# Shaping a minibinder for a Xiphophorus lectin

The starting design is a 65-residue minibinder that rests two helices and their connecting loop against its target, the L-rhamnose-binding lectin SML-like from Xiphophorus.

Target sequence: MAILWIQLSNTGKSSSGAWLPEKKSLVACEGTVARLHCEEGQAIYVTSATYGRTDKKTCSAGRPADQLENTECFTYAEEVGERCNGKQWCKVKASNYVFGDPCYGTYKYLEVEYICYEVPQSCPE

Starting binder: GAAQAALEDAEDETRLMLLGYTIYVILQDKRLSPQQQAERIQKVIRKIIRTLRRMARRRARLAAQ

Structure prediction before any mutation:
Amino acid sequence: MAILWIQLSNTGKSSSGAWLPEKKSLVACEGTVARLHCEEGQAIYVTSATYGRTDKKTCSAGRPADQLENTECFTYAEEVGERCNGKQWCKVKASNYVFGDPCYGTYKYLEVEYICYEVPQSCPE
Amino acid sequence: GAAQAALEDAEDETRLMLLGYTIYVILQDKRLSPQQQAERIQKVIRKIIRTLRRMARRRARLAAQ
Repeated sequence: MAILWIQLSNTGKSSSGAWLPEKKSLVACEGTVARLHCEEGQAIYVTSATYGRTDKKTCSAGRPADQLENTECFTYAEEVGERCNGKQWCKVKASNYVFGDPCYGTYKYLEVEYICYEVPQSCPE
Repeated sequence: GAAQAALEDAEDETRLMLLGYTIYVILQDKRLSPQQQAERIQKVIRKIIRTLRRMARRRARLAAQ
């Protein structure tokens, strides 16, 4: 399944575009809100979400060097998918309260990768 | 009816494709140990099995009508 599906996606071959969903990504610095959004008729599917720090440059402006030193700090931010999957738009705060603190004293950020997929049928209420 | 069942099948087929893609993403994550990859994939496989069982039950119900 995954190997064959990946081979088709990696070739870029598409008869309708349904095989190559647009990948979206965002970064939200600790204390800010991540905003996920898809077009009308599409829904969010989170493929990766991590909270922590894995490099020194992301969300580094104005931060003391000691808050940027630990670059092996992260946890999986599963709450993003749990809250946002199936919705057209979604907000999640990048905070220790939501995801837990994987490393005290490090200024952290939320990284999200998601796709927007076509909903088979819209069901307006 | 048959139209609603067809929609539910399309939703479950979409879910299966997304779950398969999630396995690929997990396997590509170089930050994960093999044990961590296996734990996350196991959760996805349980969702796949649940989805397949739901589709099979739906088809059996329609065949019994």

The binder's first helix supplies most of the interface, running from target Pro120 and Gln121 past Tyr117, Trp5 and Tyr45 to Thr47. The loop meets target Tyr76, and the second helix reaches target Glu78.

All structures and changes in binding described here are computed predictions, not measurements. Each round mutates the parent sequence, meaning the best design so far. Residues belong to the binder unless marked as the target's.

## The first helix and the loop

Round 1. What does Leu16→Tyr/Leu32→Asp/Arg40→Gln do?

Result: Predicted affinity decreases sharply. In the parent sequence, Leu32 and Arg40 lie against target Tyr76, Arg40 forms a salt bridge with target Glu78, and Leu16 has no regular partner. The variant cannot be placed reliably, perhaps because it loses both a nonpolar contact and a charge pair.

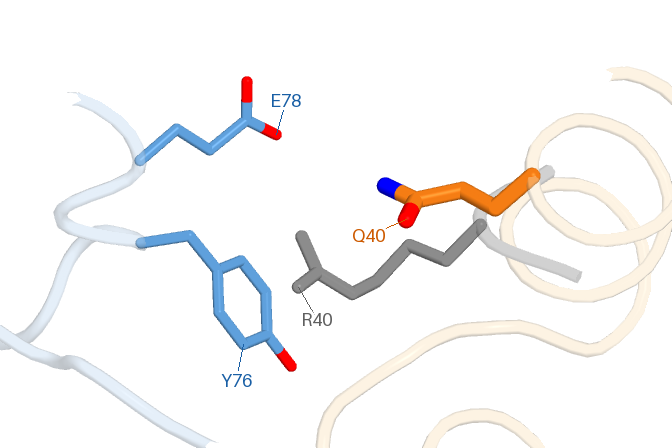
Arg40→Gln beside target Tyr76 and Glu78, with the old side chain gray, the new one orange and target residues blue. These views use one predicted model apiece and draw its polar contacts as dashes; the discussion ignores those that don't recur across predictions.

Round 2. How does Thr14→Gly/Leu16→Ile fare?

Result: It is a much poorer predicted binder, with no dependable position on the target. Glycine removes the side chain that meets target Tyr117 and may loosen the helix, though Ile16 could also contribute.

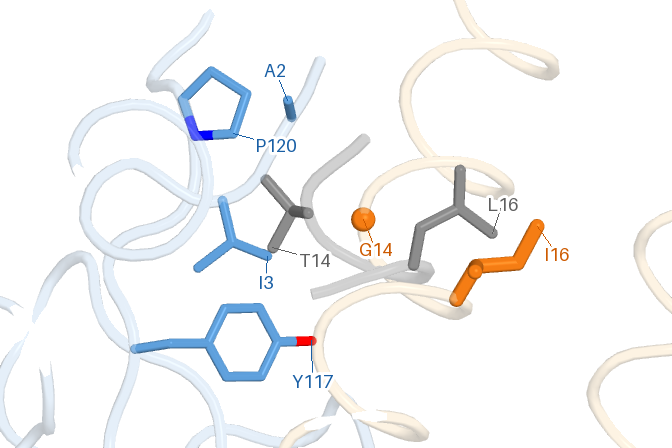
Thr14→Gly/Leu16→Ile with target Ala2, Ile3, Tyr117 and Pro120.

Round 3. What follows from Leu18→Ala/Val25→Ala/Asp29→Glu?

Result: The set is predicted to be very damaging, and its placement is uncertain. Leu18 originally sits against target Tyr45 and Tyr117, Val25 covers target Thr47, and Asp29 hydrogen-bonds to target Tyr76. Two alanines probably leave too little nonpolar surface to fill the interface.

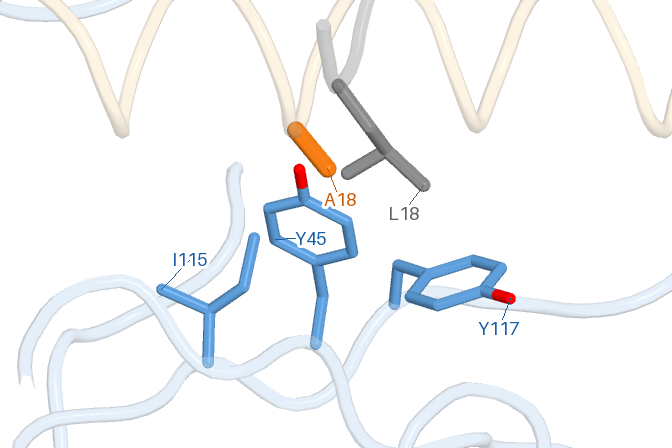
Leu18→Ala with target Tyr45, Ile115 and Tyr117.

Round 4. What about Leu18→Asn/Gly20→Ala/Arg31→Asn?

Result: The variant is far inferior by the score, and no clear binding arrangement emerges. Gly20 and Arg31 have little contact to lose, so suspicion falls on putting a polar amide where Leu18 meets the target's aromatic rings.

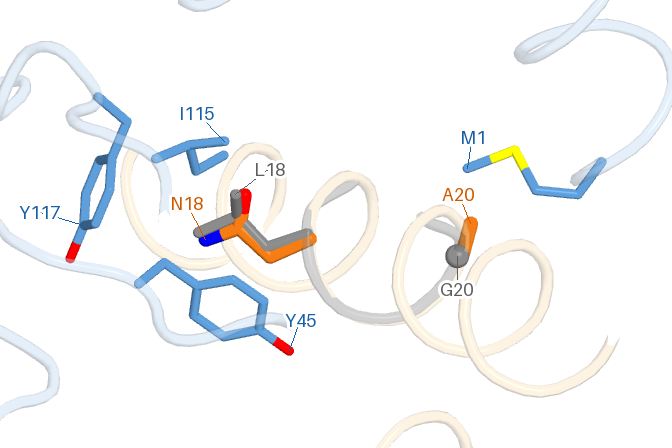
Leu18→Asn/Gly20→Ala, overlaid on the parent's pose, with target Met1, Tyr45, Ile115 and Tyr117.

Round 5. How does Leu7→Phe/Leu19→Asp/Tyr24→Asn compare?

Result: Predicted affinity decreases. Leu7 originally touches target Pro120 and Gln121, while Leu19 and Tyr24 only graze the target. The new contacts are uncertain, but a charged Asp19 near target Tyr45 could be costly.

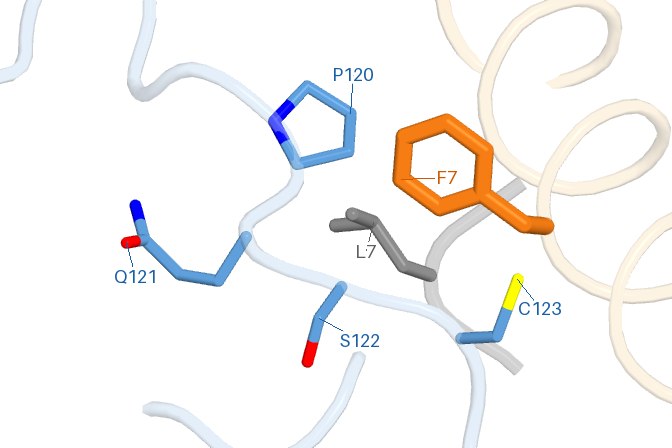
Leu7→Phe with target Pro120, Gln121, Ser122 and Cys123.

Round 6. What happens with Leu7→Gly/Arg31→Ser?

Result: The pair is predicted to be very harmful, leaving the binder without a reliable seat. Arg31 makes only glancing contacts, so losing the leucine against target Pro120 and Gln121 seems the likelier cause.

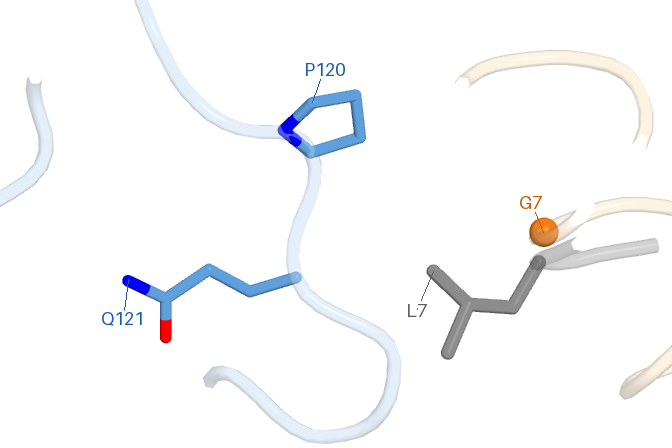
Leu7→Gly with target Pro120 and Gln121.

Round 7. What is the effect of Leu18→Val/Leu32→Tyr?

Result: This is a far poorer predicted binder, of uncertain orientation. Valine may not span target Tyr45 and Tyr117 as leucine does, and Tyr32 may crowd target Tyr76.

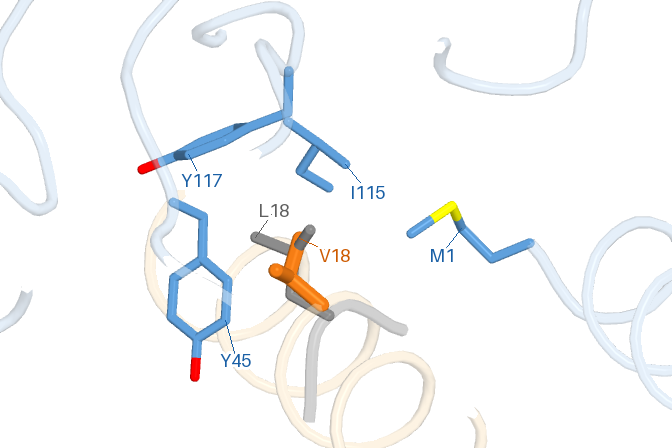
Leu18→Val with target Met1, Tyr45, Ile115 and Tyr117.

Round 8. And Leu18→Tyr/Asp29→Glu?

Result: Predicted affinity decreases greatly, and the binding geometry is unresolved. A ring may be too bulky for the leucine's place beside target Tyr45, while the longer Glu29 may misalign the hydrogen bond to target Tyr76.

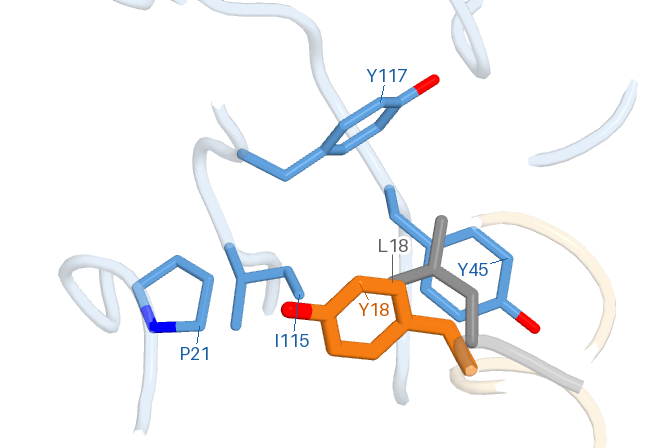
Leu18→Tyr with target Pro21, Tyr45, Ile115 and Tyr117.

## Along target Pro120, Tyr45 and Thr47

Round 9. The parent sequence is still the starting design; what does Glu11→Ile/Val25→Leu do?

Result: Predicted affinity increases, and this becomes the parent sequence. Position 11 still meets target Pro120 and position 25 target Thr47, while Lys47 gains a salt bridge to target Glu82. Isoleucine plausibly suits the nonpolar proline ring better than glutamate, and leucine favors a helix more than valine, but neither mutation is tested alone.

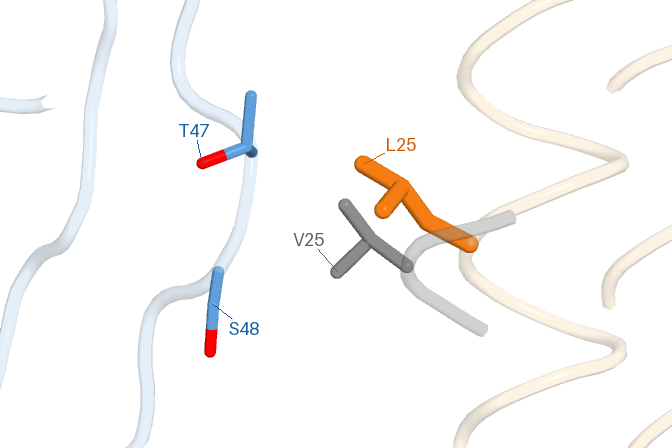
Val25→Leu with target Thr47 and Ser48.

Round 10. How does Leu18→Arg/Leu19→Phe/Leu25→Arg fare?

Result: It is predicted to be severely damaging, and no trustworthy placement remains. The leucines against target Tyr45, Tyr117 and Thr47 give way to long, charged side chains that are probably costly to bury.

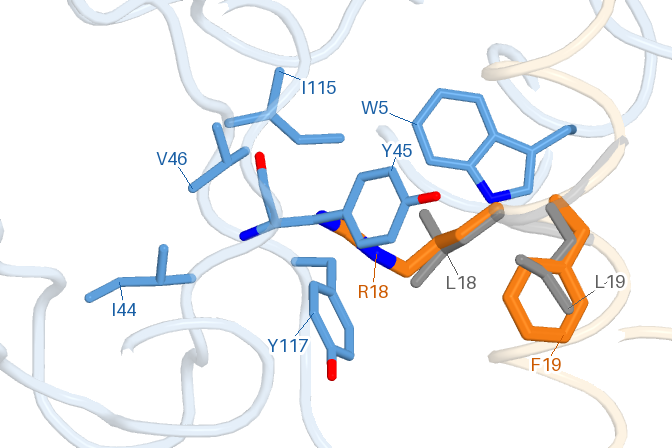
Leu18→Arg/Leu19→Phe, overlaid on the parent's pose, with target Trp5, Ile44, Tyr45, Val46, Ile115 and Tyr117.

Round 11. What comes of Leu19→Tyr/Asp29→Met?

Result: A much poorer predicted binder emerges, with no settled position. Leu19 has only a faint contact with target Tyr45 to lose, whereas methionine cannot reproduce the hydrogen bond aspartate can make to target Tyr76, which may matter more.

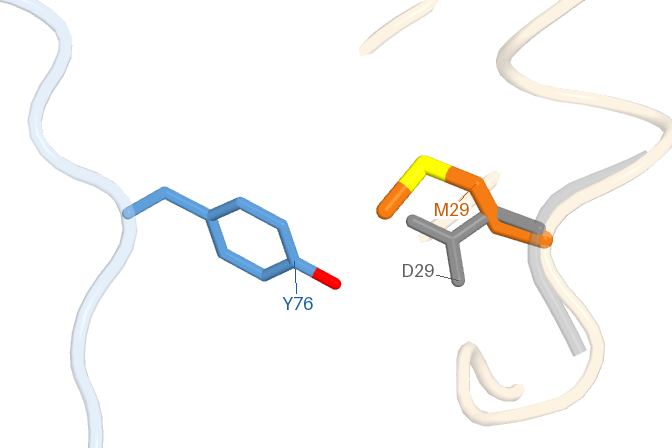
Asp29→Met, overlaid on the parent's pose, with target Tyr76.

Round 12. What about Ile11→Met/Leu19→Tyr/Thr22→Ser?

Result: The set is predicted to be advantageous and becomes the parent sequence. Met11 stays on target Pro120, Tyr19 now leans against target Tyr45, and Ser22 keeps the hydrogen bond to that residue while adding close contact. The binder shifts, bringing Tyr21 onto target Ile115. Fuller coverage of target Tyr45 may explain the gain, and Tyr19 is evidently acceptable in this combination.

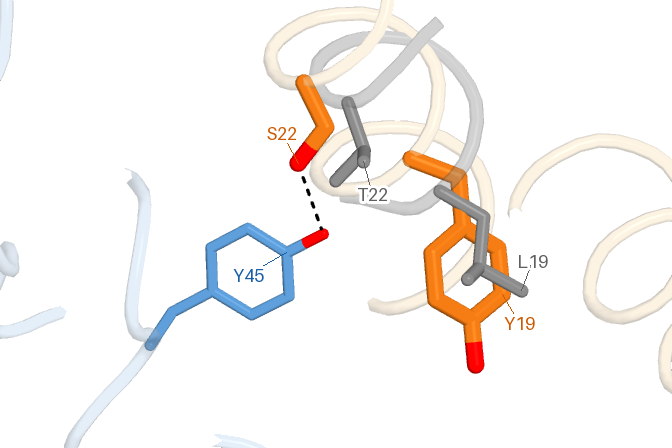
Thr22→Ser/Leu19→Tyr with target Tyr45.

## The interface edges and the second helix

Round 13. What does Leu7→Tyr/Asp29→Met change?

Result: The variant is inferior by the score. Tyr7 extends its contacts to target Ser122, and Met29 meets target Tyr76, which Asp29 does not steadily touch in this parent. Tyr21 and Arg31 also gain contacts as the binder shifts. However, Ser22 loses its hydrogen bond to target Tyr45, Arg40 leaves target Tyr76, and Lys43 loses a salt bridge to target Glu78. These losses seem to outweigh the gains.

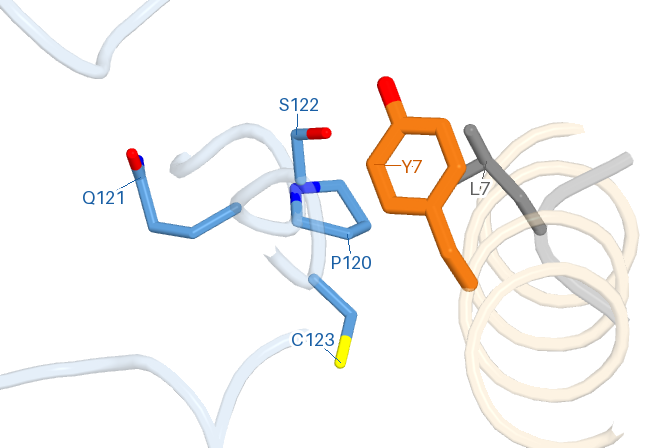
Leu7→Tyr with target Pro120, Gln121, Ser122 and Cys123.

Round 14. How does Leu32→Val/Lys43→Arg compare?

Result: It is a better predicted binder and is carried forward as the parent sequence. Val32 keeps the contact with target Tyr76, and Arg43 the salt bridge to target Glu78. Leu18 gains target Trp5, while Tyr21 leaves target Ile115. Arginine's broad charged group may pair better with glutamate, but the contacts do not show which mutation helps.

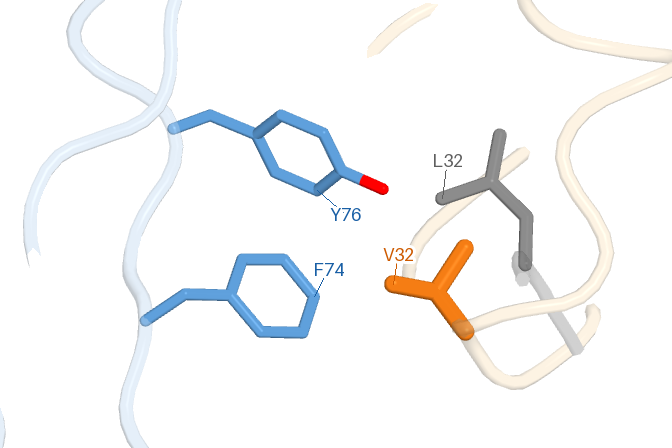
Leu32→Val with target Phe74 and Tyr76.

Round 15. What follows from Leu7→Tyr/Arg40→Pro?

Result: Predicted affinity decreases steeply. Tyr7 again reaches target Ser122, and Pro40 still touches target Tyr76, but it cannot pair with target Glu78 and probably distorts the helix. The binder moves, taking Met17 and Leu18 off target Trp5 and breaking the Asp29 hydrogen bond to target Tyr76.

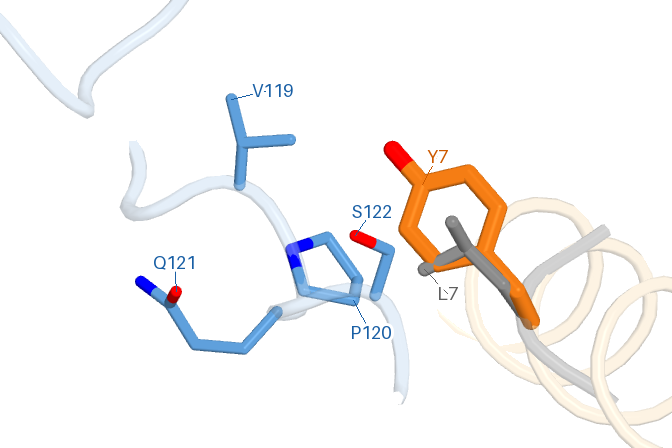
Leu7→Tyr with target Val119, Pro120, Gln121 and Ser122.

Round 16. What happens with Met11→Glu/Leu25→Val/Val32→Leu?

Result: Restoring these starting residues is predicted to be very harmful. Each keeps its partner, yet the binder shifts. Met17 and Leu18 lose target Trp5, and Leu18 loses its backbone hydrogen bond to target Tyr45, although Tyr21 and Ser22 add contacts. The mutated positions may together set how the helix sits.

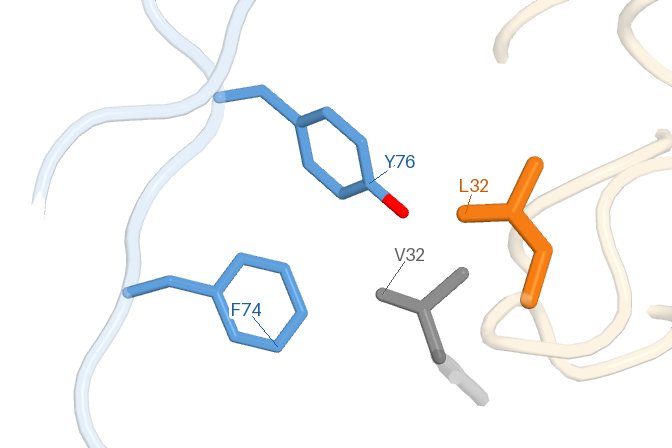
Val32→Leu with target Phe74 and Tyr76.

Round 17. What is the effect of Tyr19→Ile/Lys47→Pro?

Result: By the score, it is far inferior. Ile19 only brushes target Tyr45, and Pro47 loses the salt bridge to target Glu82 and may kink the helix. Arg43 switches its salt bridge from target Glu78 to Glu82, and Leu18 loses target Trp5.

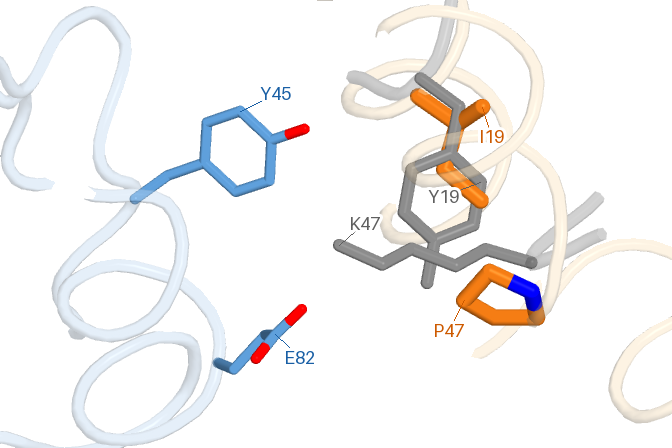
Tyr19→Ile/Lys47→Pro with target Tyr45 and Glu82.

Round 18. How does Leu7→Tyr/Asp29→Met/Arg43→Lys fare?

Result: It is a much poorer predicted binder. Tyr7 gains no new partner, Met29 gives up the hydrogen bond to target Tyr76, and Lys43 scarcely reaches target Glu78. The missing polar links probably account for the drop.

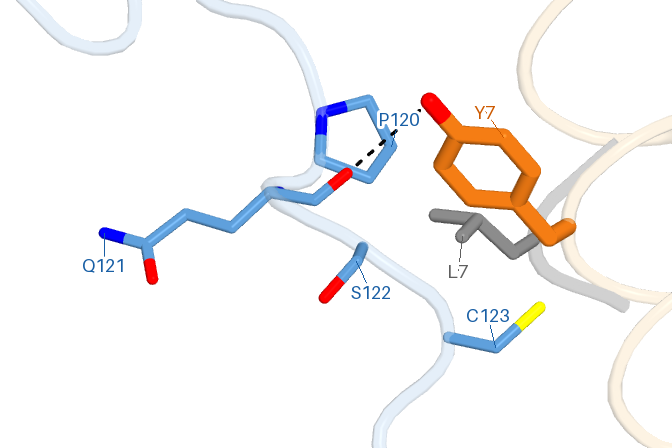
Leu7→Tyr with target Pro120, Gln121, Ser122 and Cys123.

## The whole interface

The best design comes from round 14 and carries Glu11→Met/Leu19→Tyr/Thr22→Ser/Val25→Leu/Leu32→Val/Lys43→Arg. It is a far better predicted binder than the start, with a confidently modelled interface.

Final binder: GAAQAALEDAMDETRLMLYGYSIYLILQDKRVSPQQQAERIQRVIRKIIRTLRRMARRRARLAAQ

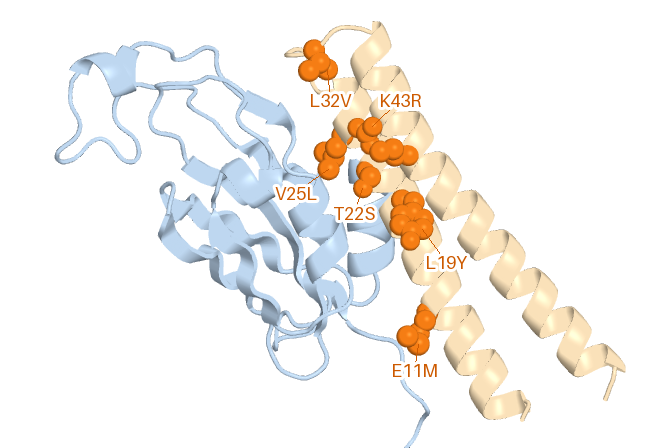
The final complex, with the target pale blue, the binder pale orange and side chains that differ from the start as orange spheres.

The predictions favor a largely nonpolar face on the first helix, centered on Leu18 against target Trp5, Tyr45 and Tyr117. Every variant replacing that leucine fares far worse, though always alongside other mutations. Leu7, Ala10 and Met11 cover target Pro120, Thr14 meets target Tyr117, and Met17 meets target Trp5. An aromatic Tyr19 and a small, hydroxyl-bearing Ser22 suit target Tyr45, while Tyr21 and Leu25 cover target Thr47.

Beyond that helix, the predictions favor a hydrogen-bonding Asp29 and a compact, nonpolar Val32 at target Tyr76, with Arg31 against target Phe74. Positive side chains at 40, 43 and 47 match target Glu78 and Glu82. The predictions argue against glycine or proline at helical contact positions, charges within the nonpolar face, and variants with an aromatic ring at 7 or methionine at 29.